The target is the DNA-binding protein VF530.

Target sequence: MMTEEERIELQKNNPLHGLKMETMLQELVDFYGWDILDAAMRFNCFHTKPTIASSVKYLKKTDWAREKVENFYLYRFKRMPRASEEEYQLPPRARTFRHGLEPKEPMELTVESILKSQAKAASAHKARSSGQNKNRRRPRD

Starting binder sequence: QYSGLSKAEKQALAAELRADKRAFLREIQAKHRAFLREHGGGMSAKEIEKAEDEMYMYMDNIPNQYQQDIQAVLQ

The two are predicted to dock like this:
Amino acid sequence: MMTEEERIELQKNNPLHGLKMETMLQELVDFYGWDILDAAMRFNCFHTKPTIASSVKYLKKTDWAREKVENFYLYRFKRMPRASEEEYQLPPRARTFRHGLEPKEPMELTVESILKSQAKAASAHKARSSGQNKNRRRPRD
Amino acid sequence: QYSGLSKAEKQALAAELRADKRAFLREIQAKHRAFLREHGGGMSAKEIEKAEDEMYMYMDNIPNQYQQDIQAVLQ
């Protein structure tokens, strides 16, 4: 199937390829600002006296937080196609993209839209996990 | 709430939660496709883009909900 050489070549199509963490975060801050990034990520270093330097320090030592930002960069800022389930298991920087894909314009986001979406997801998850009525059936006419 | 479960039982519940997460994400995508099939012909390009953005934002928040549940089970 895919050789290691092919995988390495397709990884070059990843917008994170060769991108310094400082540059990635600066691009996100320049476009969204700290308030939007704080709402999306919920990291203390994005909320309390945020700077690029302090945030990069945190992300360098905290893998799950770094990958959360990298996923945001790929899928909300660059709007790349979603990874398959198999490829989603890879770190965001290791993912491959077919030739010819170009990043799209970043998603328009506000603090309000982010909080609304988070609340919707929380409500939907709670409703789903609280025991959907498995016997509930719509009568047919 | 999970204090009476063995380690193996906790792992099985966590696996069930991960499978439910995948199913839920697939259902969200399917609903979006159905919505566009039914309504997309009457929507502007900007309206379609906004609907897709809203779907992605919603989908991206789902794993966070399951992560909290999985951690609660495994503790």
């Amino acid at each position: 199937m895919m050789t290691e050489e092919e995988r390495i070549e397709l990884q070059k199509n990843n917008p994170l390829h060769g991108l310094k963490m400082e540059t990635m975060l600066q691009e996100l801050v320049d476009f969204y600002g700290w308030d939007i990034l704080d709402a999306a990520m919920r990291f203390n270093c994005f909320h309390t006296k945020p700077t690029i330097a302090s945030s990069v320090k945190y992300l360098k030592k905290t893998d799950w937080a770094r990958e959360k930002v990298e996923n945001f960069y790929l899928y909300r800022f660059k709007r790349m196609p979603r990874a398959s389930e198999e490829e989603y298991q890879l770190p965001p920087r290791a993912r491959t993209f077919r030739h010819g894909l170009e990043p799209k314009e970043p998603m328009e986001l506000t603090v309000e839209s982010i909080l609304k979406s988070q609340a919707k997801a929380a409500s939907a998850h709670k409703a789903r996990s609280s025991g959907q009525n498995k016997n509930r059936r719509r009568p047919r006419d | 709430q999970y204090s009476g479960l063995s380690k193996a039982e906790k792992q099985a519940l966590a696996a069930e939660l991960r499978a439910d997460k995948r199913a839920f994400l697939r259902e969200i995508q399917a609903k979006h496709r159905a919505f566009l099939r039914e309504h997309g012909g009457g929507m502007s390009a900007k309206e379609i883009e906004k609907a897709e953005d809203e779907m992605y934002m919603y989908m991206d928040n789902i794993p966070n909900q399951y992560q909290q549940d999985i951690q609660a089970v495994l503790q």

All structures and outcomes here come from computation, not from experiment.

The starting binder is the first parent, and the first variant makes the edits D53Y, D60Q and N61H in its second helix. Asp53 forms a salt bridge with target Arg79, Asp60 pairs with target Arg76 and Arg82, and Asn61 hydrogen-bonds to target Ser117 while resting against Gln118. Should these edits be adopted, the target is predicted to be held far more weakly. No reliable pose emerges, so the new contacts are unknown. Removing acids that face arginines is a plausible cause, and the parent stays.

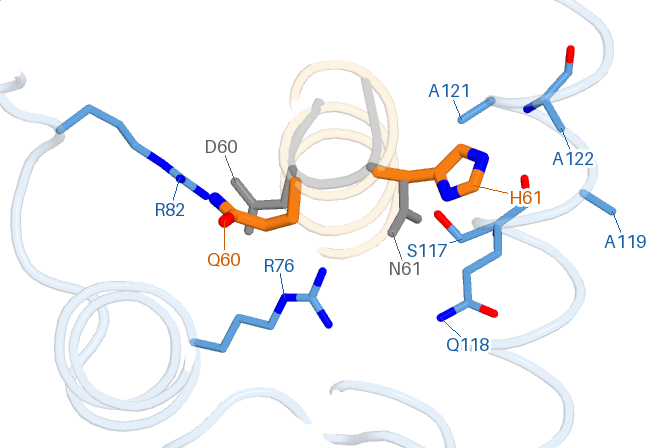
N61H and D60Q are overlaid on the parent's pose near target Arg76, Arg82, Ser117 and Gln118, with old side chains gray, new ones orange and target residues blue. In every panel, a dashed line is a polar contact in that particular model; the text counts only contacts that most of the models share.

The next variant combines D20Q, D53E and Q65I. In the parent, Asp20 pairs with target Arg128, Asp53 pairs with target Arg79, and Gln65 lies against target Ala121, Ala122 and His125. The predicted affinity class is compromised, and the edits are dropped. Glu53 keeps its bridge and adds contact with target Met107, but Gln20 only grazes Arg128 and Ile65 misses Ala122. Either loss could be responsible.

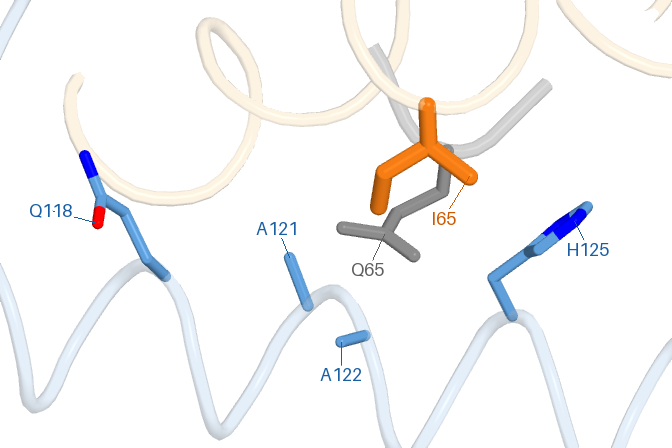
Q65I is shown with target Ala121, Ala122 and His125.

Now take D20A, R26M and D69E. Binder Asp20 and Arg26 form salt bridges with target Arg128 and Glu85, respectively, and Asp69 hydrogen-bonds to target His125. Following these edits, the modelled complex is far less stable, so the parent stands. The variant cannot be placed with confidence, but neither alanine nor methionine can form a salt bridge, which may explain the result.

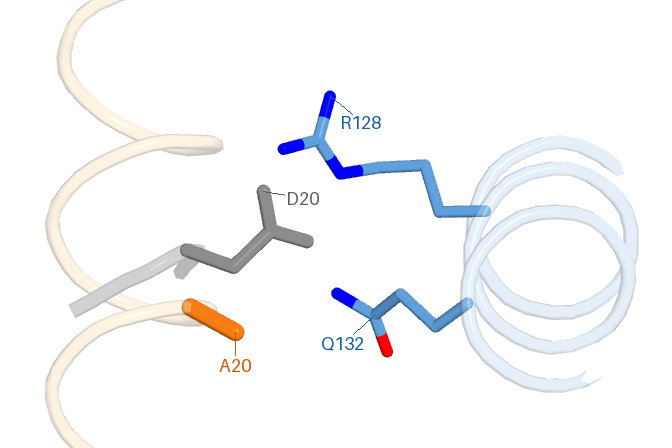
D20A is shown with target Arg128 and Gln132.

Q65L alone changes the binder glutamine that lies against target Ala121, Ala122 and His125. Should it be adopted, the target is expected to be held more tightly. Leu65 touches the same residues, although binder Tyr58 loses contact with target Ala124. Alanine methyl groups and a histidine ring probably suit a nonpolar neighbor better than an amide, which is costly to remove from water. The earlier isoleucine is also nonpolar, but differs in shape and comes with other edits. Q65L is carried forward.

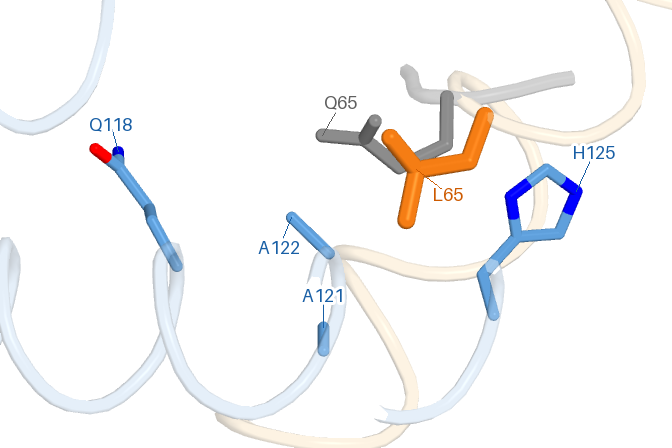
Q65L is shown against target Ala121, Ala122 and His125.

Y2V and E9S lie near the binder's N-terminus, where Tyr2 brushes target Arg138 and Glu9 has no lasting partner. The computed affinity class is essentially unaltered. Neither new residue engages the target, and binder Met57 loses contact with target Leu109. These outlying positions appear to contribute little, and the parent is kept.

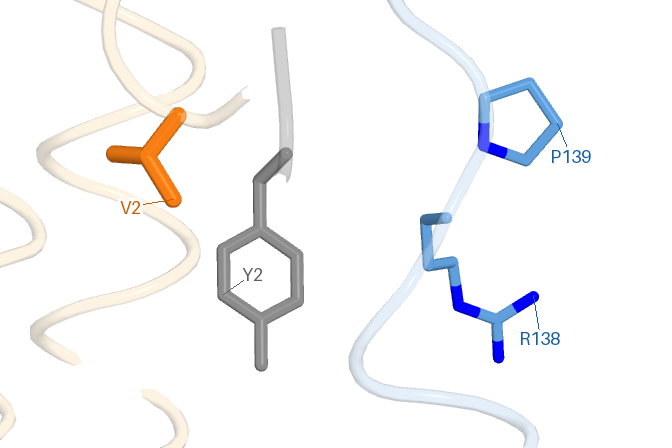
Y2V is shown near target Arg138 and Pro139.

F24I, E27M and Y56L involve both binder helices. Phe24 rests on target Ala124 and Arg128, Glu27 pairs with that arginine, and Tyr56 leans on target Arg82. Following these edits, the complex is predicted to be less stable, and they are set aside. Ile24 keeps its partners, but Met27 disengages and Leu56 only skims target Arg76. The pose shifts, bringing binder Lys46 into a bridge with target Glu108 while binder Glu49 and Met57 lose contacts. The missing charge at 27 and ring at 56 are likely contributors.

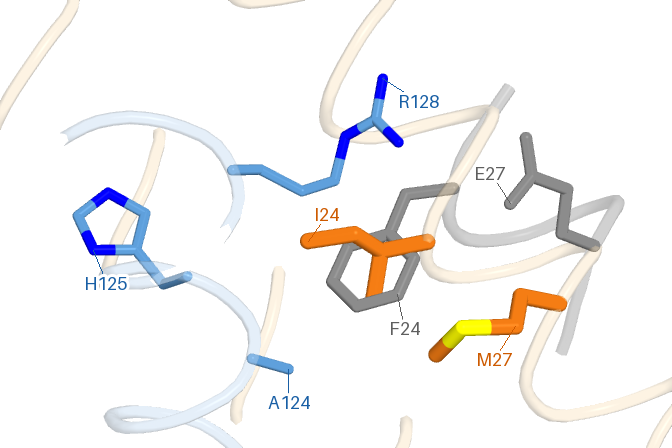
F24I and E27M are shown with target Ala124, His125 and Arg128.

Q1S and N64D change the binder's first residue and a position in its second helix, neither in steady contact with the target. Should they be adopted, the prediction is a tighter hold. Asp64 forms a salt bridge with target Lys68, Ser1 just reaches target Asp141, and binder Met57 loses contact with target Leu109. The new charge pair is the likelier reason, although it is not tested alone. Both edits enter the parent.

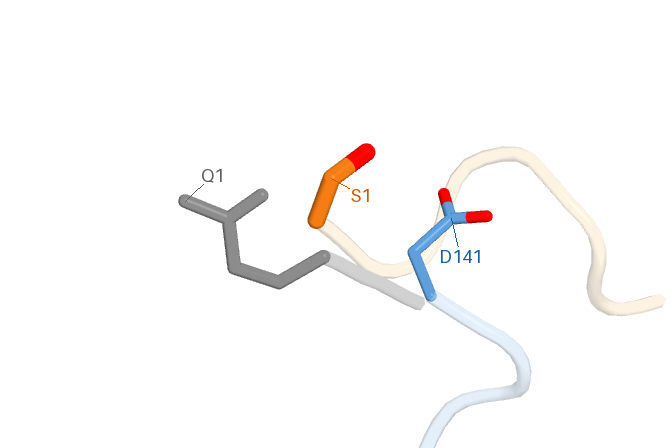
Q1S is shown beside target Asp141.

E16N, D20G and E27R replace acids along the first helix. Glu16 pairs with target Arg136, Asp20 and Glu27 pair with target Arg128, and Asp20 also touches target Gln132. Predicted affinity is severely compromised, and the parent remains. The binder shifts, Asn16 and Gly20 find no steady partners, and Arg27 sits close to Arg128. Attraction has presumably given way to repulsion, and glycine may also loosen the helix.

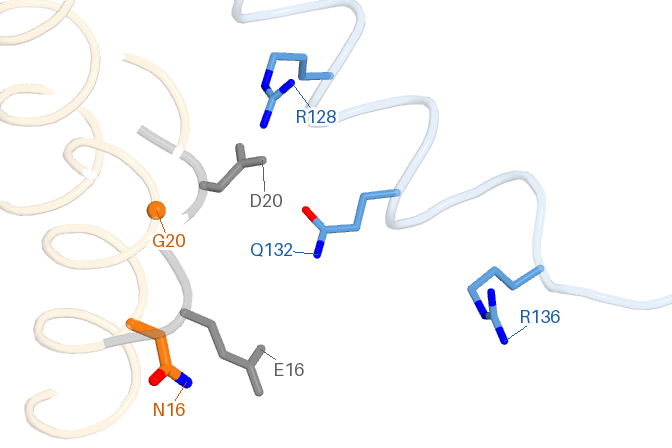
D20G and E16N are shown with target Arg128, Gln132 and Arg136.

E49D shortens a second-helix glutamate that lies along target Arg79 and bridges to both it and target Lys104. Following this edit, the modelled complex is about equally stable. Asp49 keeps both bridges without the packing, while binder Arg26 loses its bridge to target Glu85. Charge seems to matter more than length here. The parent keeps Glu49.

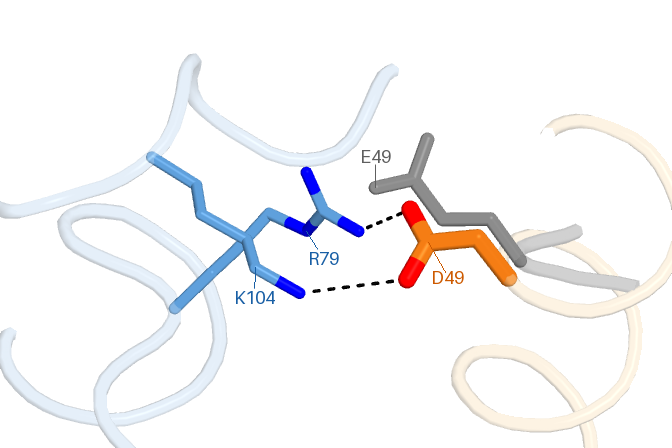
E49D is shown with target Arg79 and Lys104.

Consider S1Y, Y2V and D69K. In the parent, Ser1 grazes target Asp141, Tyr2 rests on target Pro139, and Asp69 hydrogen-bonds to target His125. Should these edits be adopted, the target is expected to be held more weakly. Tyr1 and Val2 make no lasting contact, and Lys69 touches His125 without the hydrogen bond, while binder Phe24 also reaches that histidine. Since Y2V is tolerated in an earlier variant, suspicion falls on the charge reversal at 69, though it is not isolated. The edits are not kept.

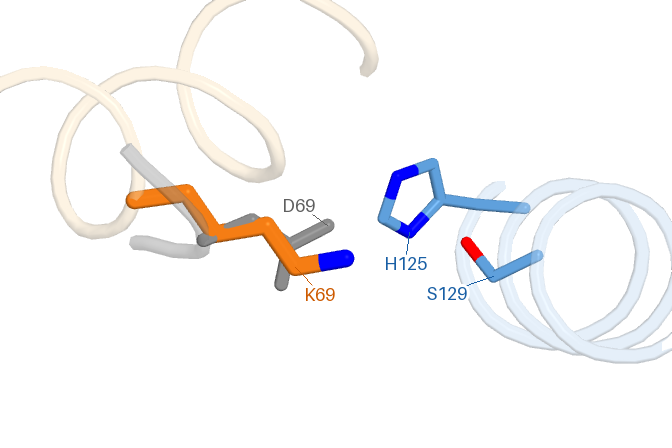
D69K is shown with target His125 and Ser129.

E16F puts an aromatic ring in place of the first-helix acid that pairs with target Arg136. The predicted affinity class is effectively unaltered. Phe16 lies against the same arginine, so contact between the ring and that side chain may make up for the lost bridge. Glu16 stays in the parent.

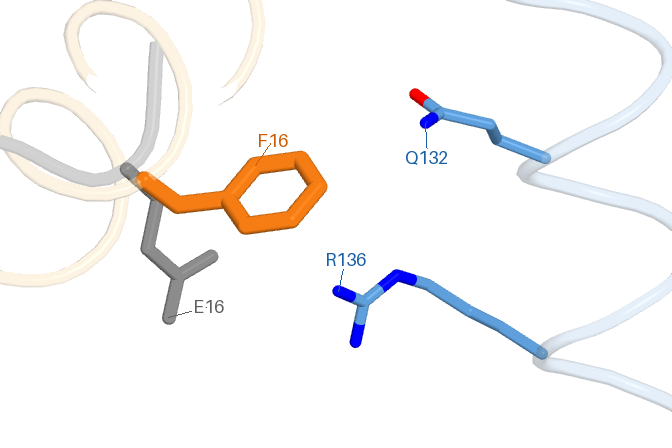
E16F is shown near target Gln132 and Arg136.

Y56E and M57Q alter neighbors in the second helix. Tyr56 has a backbone hydrogen bond with target Arg76 and leans on target Arg82. Met57 contacts target Met107 and Ser117, with a backbone hydrogen bond to the latter. Following these edits, the computed complex is far less stable, and the parent is retained. In a shifted pose, Glu56 scarcely reaches target Tyr75 and Arg82, and Gln57 keeps only the packing against Ser117. This patch probably needs bulky, largely nonpolar side chains, even with arginines nearby.

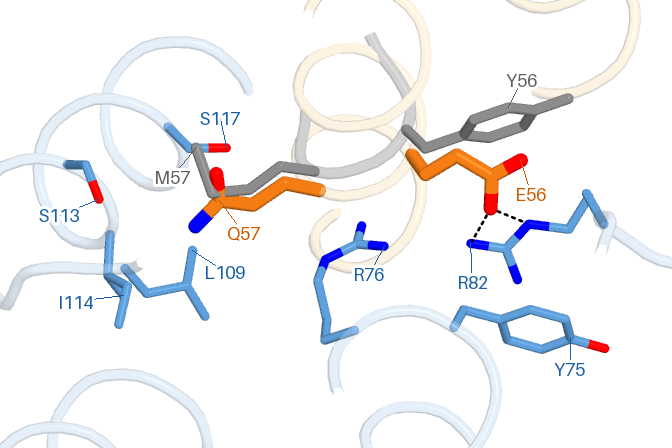
M57Q and Y56E are shown with target Tyr75, Arg76, Arg82 and Ser117.

Another variant joins G4Q, D53G and I62Y. Binder Gly4 sits in a loop without a steady partner, Asp53 bridges to target Arg79 and touches target Met107, and Ile62 meets target Ala121. Should the set be adopted, a far weaker hold is predicted, so it goes no further. The pose is too uncertain to read contacts from. Glycine removes a charge and favors helices poorly, while tyrosine might crowd the facing target helix.

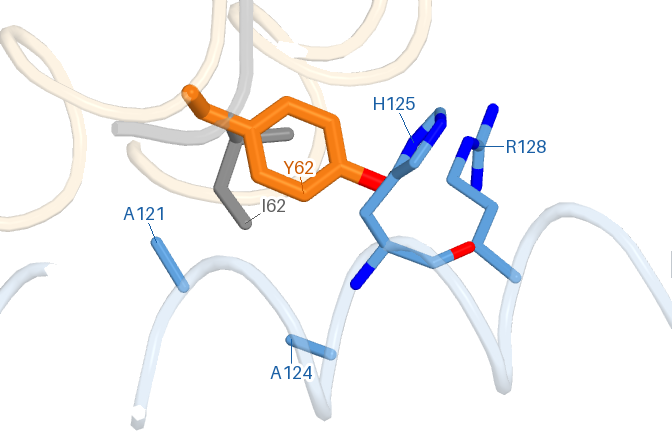
I62Y is shown with target Ala121, Ala124, His125 and Arg128.

A23H, P63H and Q71R change lightly engaged binder positions: Ala23 brushes target Arg128, while Pro63 and Gln71 have no regular contact. The computed affinity class is improved. His63 now rests against target Tyr88 and Arg71 against target Trp64, while His23 remains marginal. Binder Asp64 adds packing against target Lys68, although Asn61 loses its hydrogen bond to the backbone of target Ser117 and its contact with target Ala121. Covering the aromatic residues may help, as may removing a proline from a helix. All three edits pass into the parent.

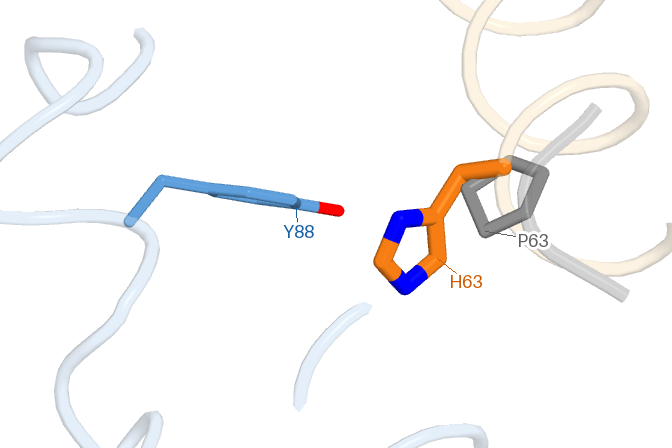
P63H is shown beside target Tyr88.

E54Y and I62S both lie in the second helix, where Glu54 skims target Met107 and Ile62 sits against target Ala121. Following these edits, the complex is predicted to be about as stable as before. Tyr54 has no steady partner and Ser62 hardly reaches Ala121. Target Arg128 gains a hydrogen bond with binder Tyr66 but loses packing from binder Asp20. Neither original side chain seems essential, and the parent is unchanged.

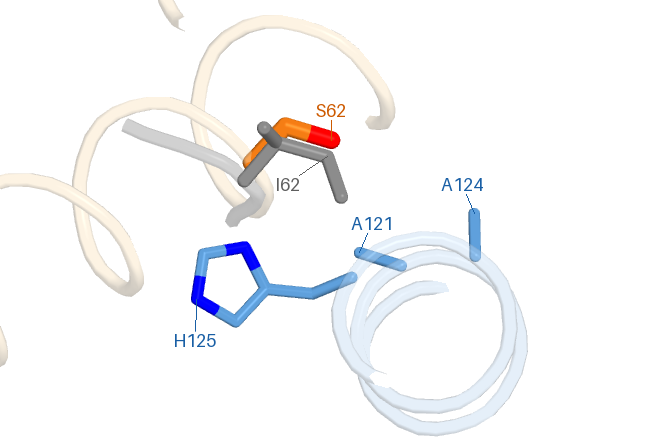
I62S is shown with target Ala121, Ala124 and His125.

D53W and R71V replace the binder aspartate that engages target Arg79 and Met107 and the arginine that lies on target Trp64. Should they be adopted, the target is predicted to be held more weakly. Trp53 touches Met107 but cannot bridge to Arg79, and Val71 falls short of Trp64. Elsewhere, binder Tyr58 and Tyr66 gain contacts while Glu49 and Met57 lose some. Bulk is probably a poor substitute for charge at 53, though the loss at 71 may matter too. Neither edit is kept.

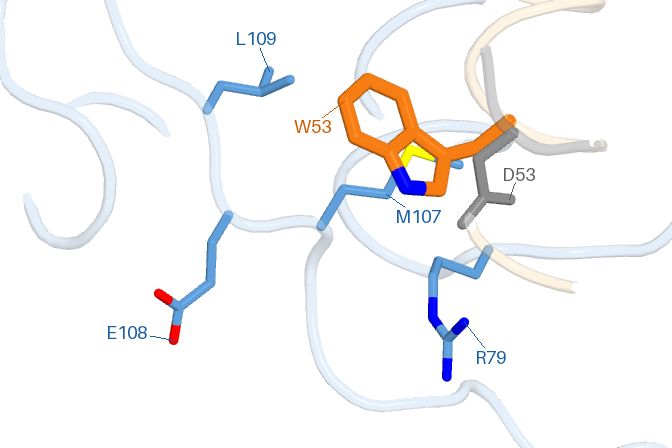
D53W is shown with target Arg79, Met107 and Leu109.

H23Q changes a first-helix residue at the fringe of target Arg128. Its expected affinity class is essentially unaltered. Gln23 makes equally faint contact, and Arg128 again trades packing from binder Asp20 for a hydrogen bond with binder Tyr66. This suggests that the earlier gain does not depend on histidine at 23, which nevertheless stays in the parent.

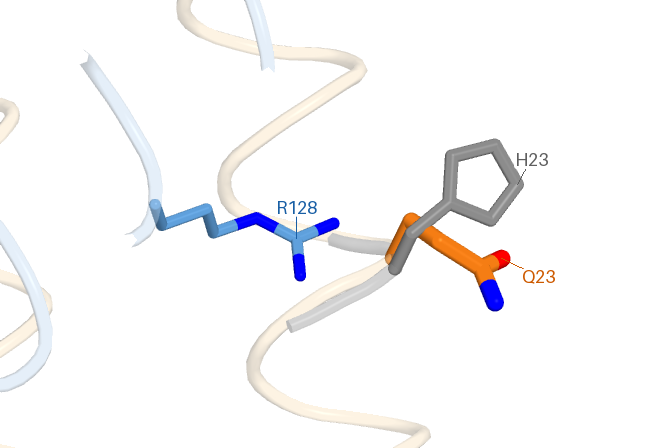
H23Q is shown beside target Arg128.

Next come L17F, I62T and D64L. Binder Leu17 has no steady partner, Ile62 meets target Ala121, and Asp64 both lies against and bridges to target Lys68. Following these edits, the modelled complex is less stable, and the parent stands. Phe17 remains unengaged, Thr62 only grazes Ala121, and Leu64 touches Lys68 without the bridge. Among other changes, binder Glu49 loses its bridge to target Lys104. Because serine is tolerated at 62, the missing charge at 64 is the leading explanation.

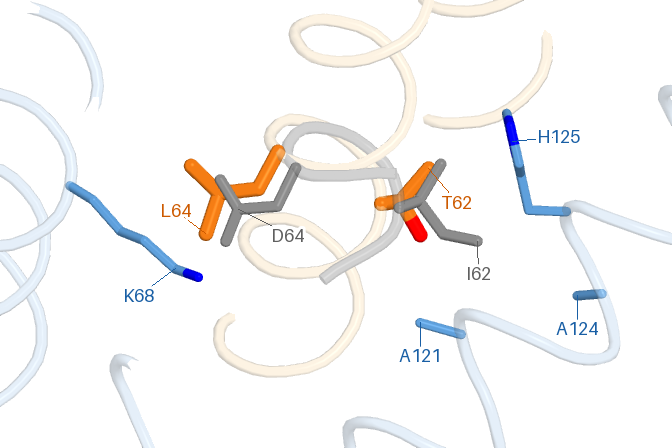
I62T and D64L are shown with target Lys68 and Ala121.

Y56F and Y66W exchange one aromatic side chain for another. Binder Tyr56 leans on target Arg82 and has a backbone hydrogen bond with target Arg76, while Tyr66 rests on target His125. Should both be adopted, the target is expected to be held about equally tightly. Phe56 keeps the packing without the hydrogen bond, and Trp66 reaches target Arg128 as well as His125. The ring at 56 may matter more than its hydroxyl, or a gain at 66 may offset a loss. The parent is kept.

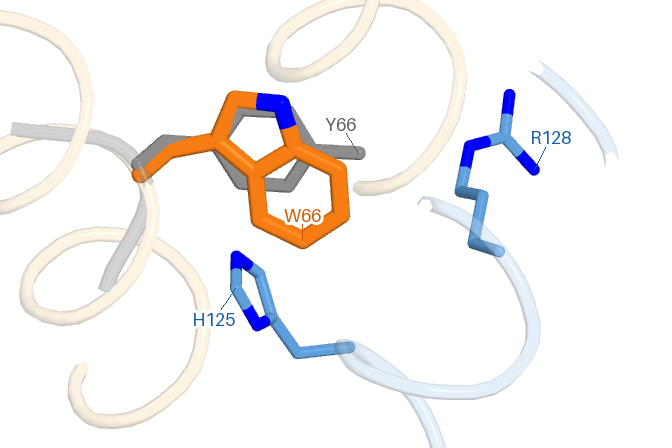
Y66W is shown with target His125 and Arg128.

The best design overall carries Q1S, A23H, P63H, N64D, Q65L and Q71R. It is predicted to bind far better than the starting binder, and its interface is modelled with confidence.

Final binder sequence: SYSGLSKAEKQALAAELRADKRHFLREIQAKHRAFLREHGGGMSAKEIEKAEDEMYMYMDNIHDLYQQDIRAVLQ

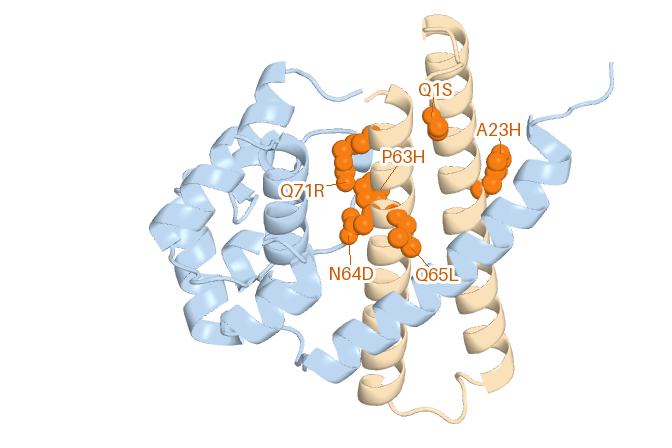
The whole final complex is shown with the target pale blue, the binder pale orange and the side chains that differ from the start as orange spheres.

The predictions favor a binder that meets this target's basic residues with acids. Binder Asp20 and Glu27 face target Arg128, Glu49 and Asp53 face target Arg79, Asp60 faces target Arg76 and Arg82, and Asp64 faces target Lys68. Either acid serves at 49. Most of the other assignments rest on combined edits, so the pattern is firmer than any single position.

Between these charges, the predictions favor an aromatic ring at binder position 56, methionine at 57 and, most directly shown, leucine at 65 against target Ala121, Ala122 and His125. Binder Phe24 and Tyr58 add packing, Asn61 and Asp69 supply hydrogen bonds, and His63 and Arg71 cover target Tyr88 and Trp64. Binder positions 16, 23, 54 and 62 allow some latitude. What the predictions disfavor is stripping away the central acids, placing positive charge at 27 or 69, making 56 and 57 polar together, and probably putting glycine or proline in the contacting helices.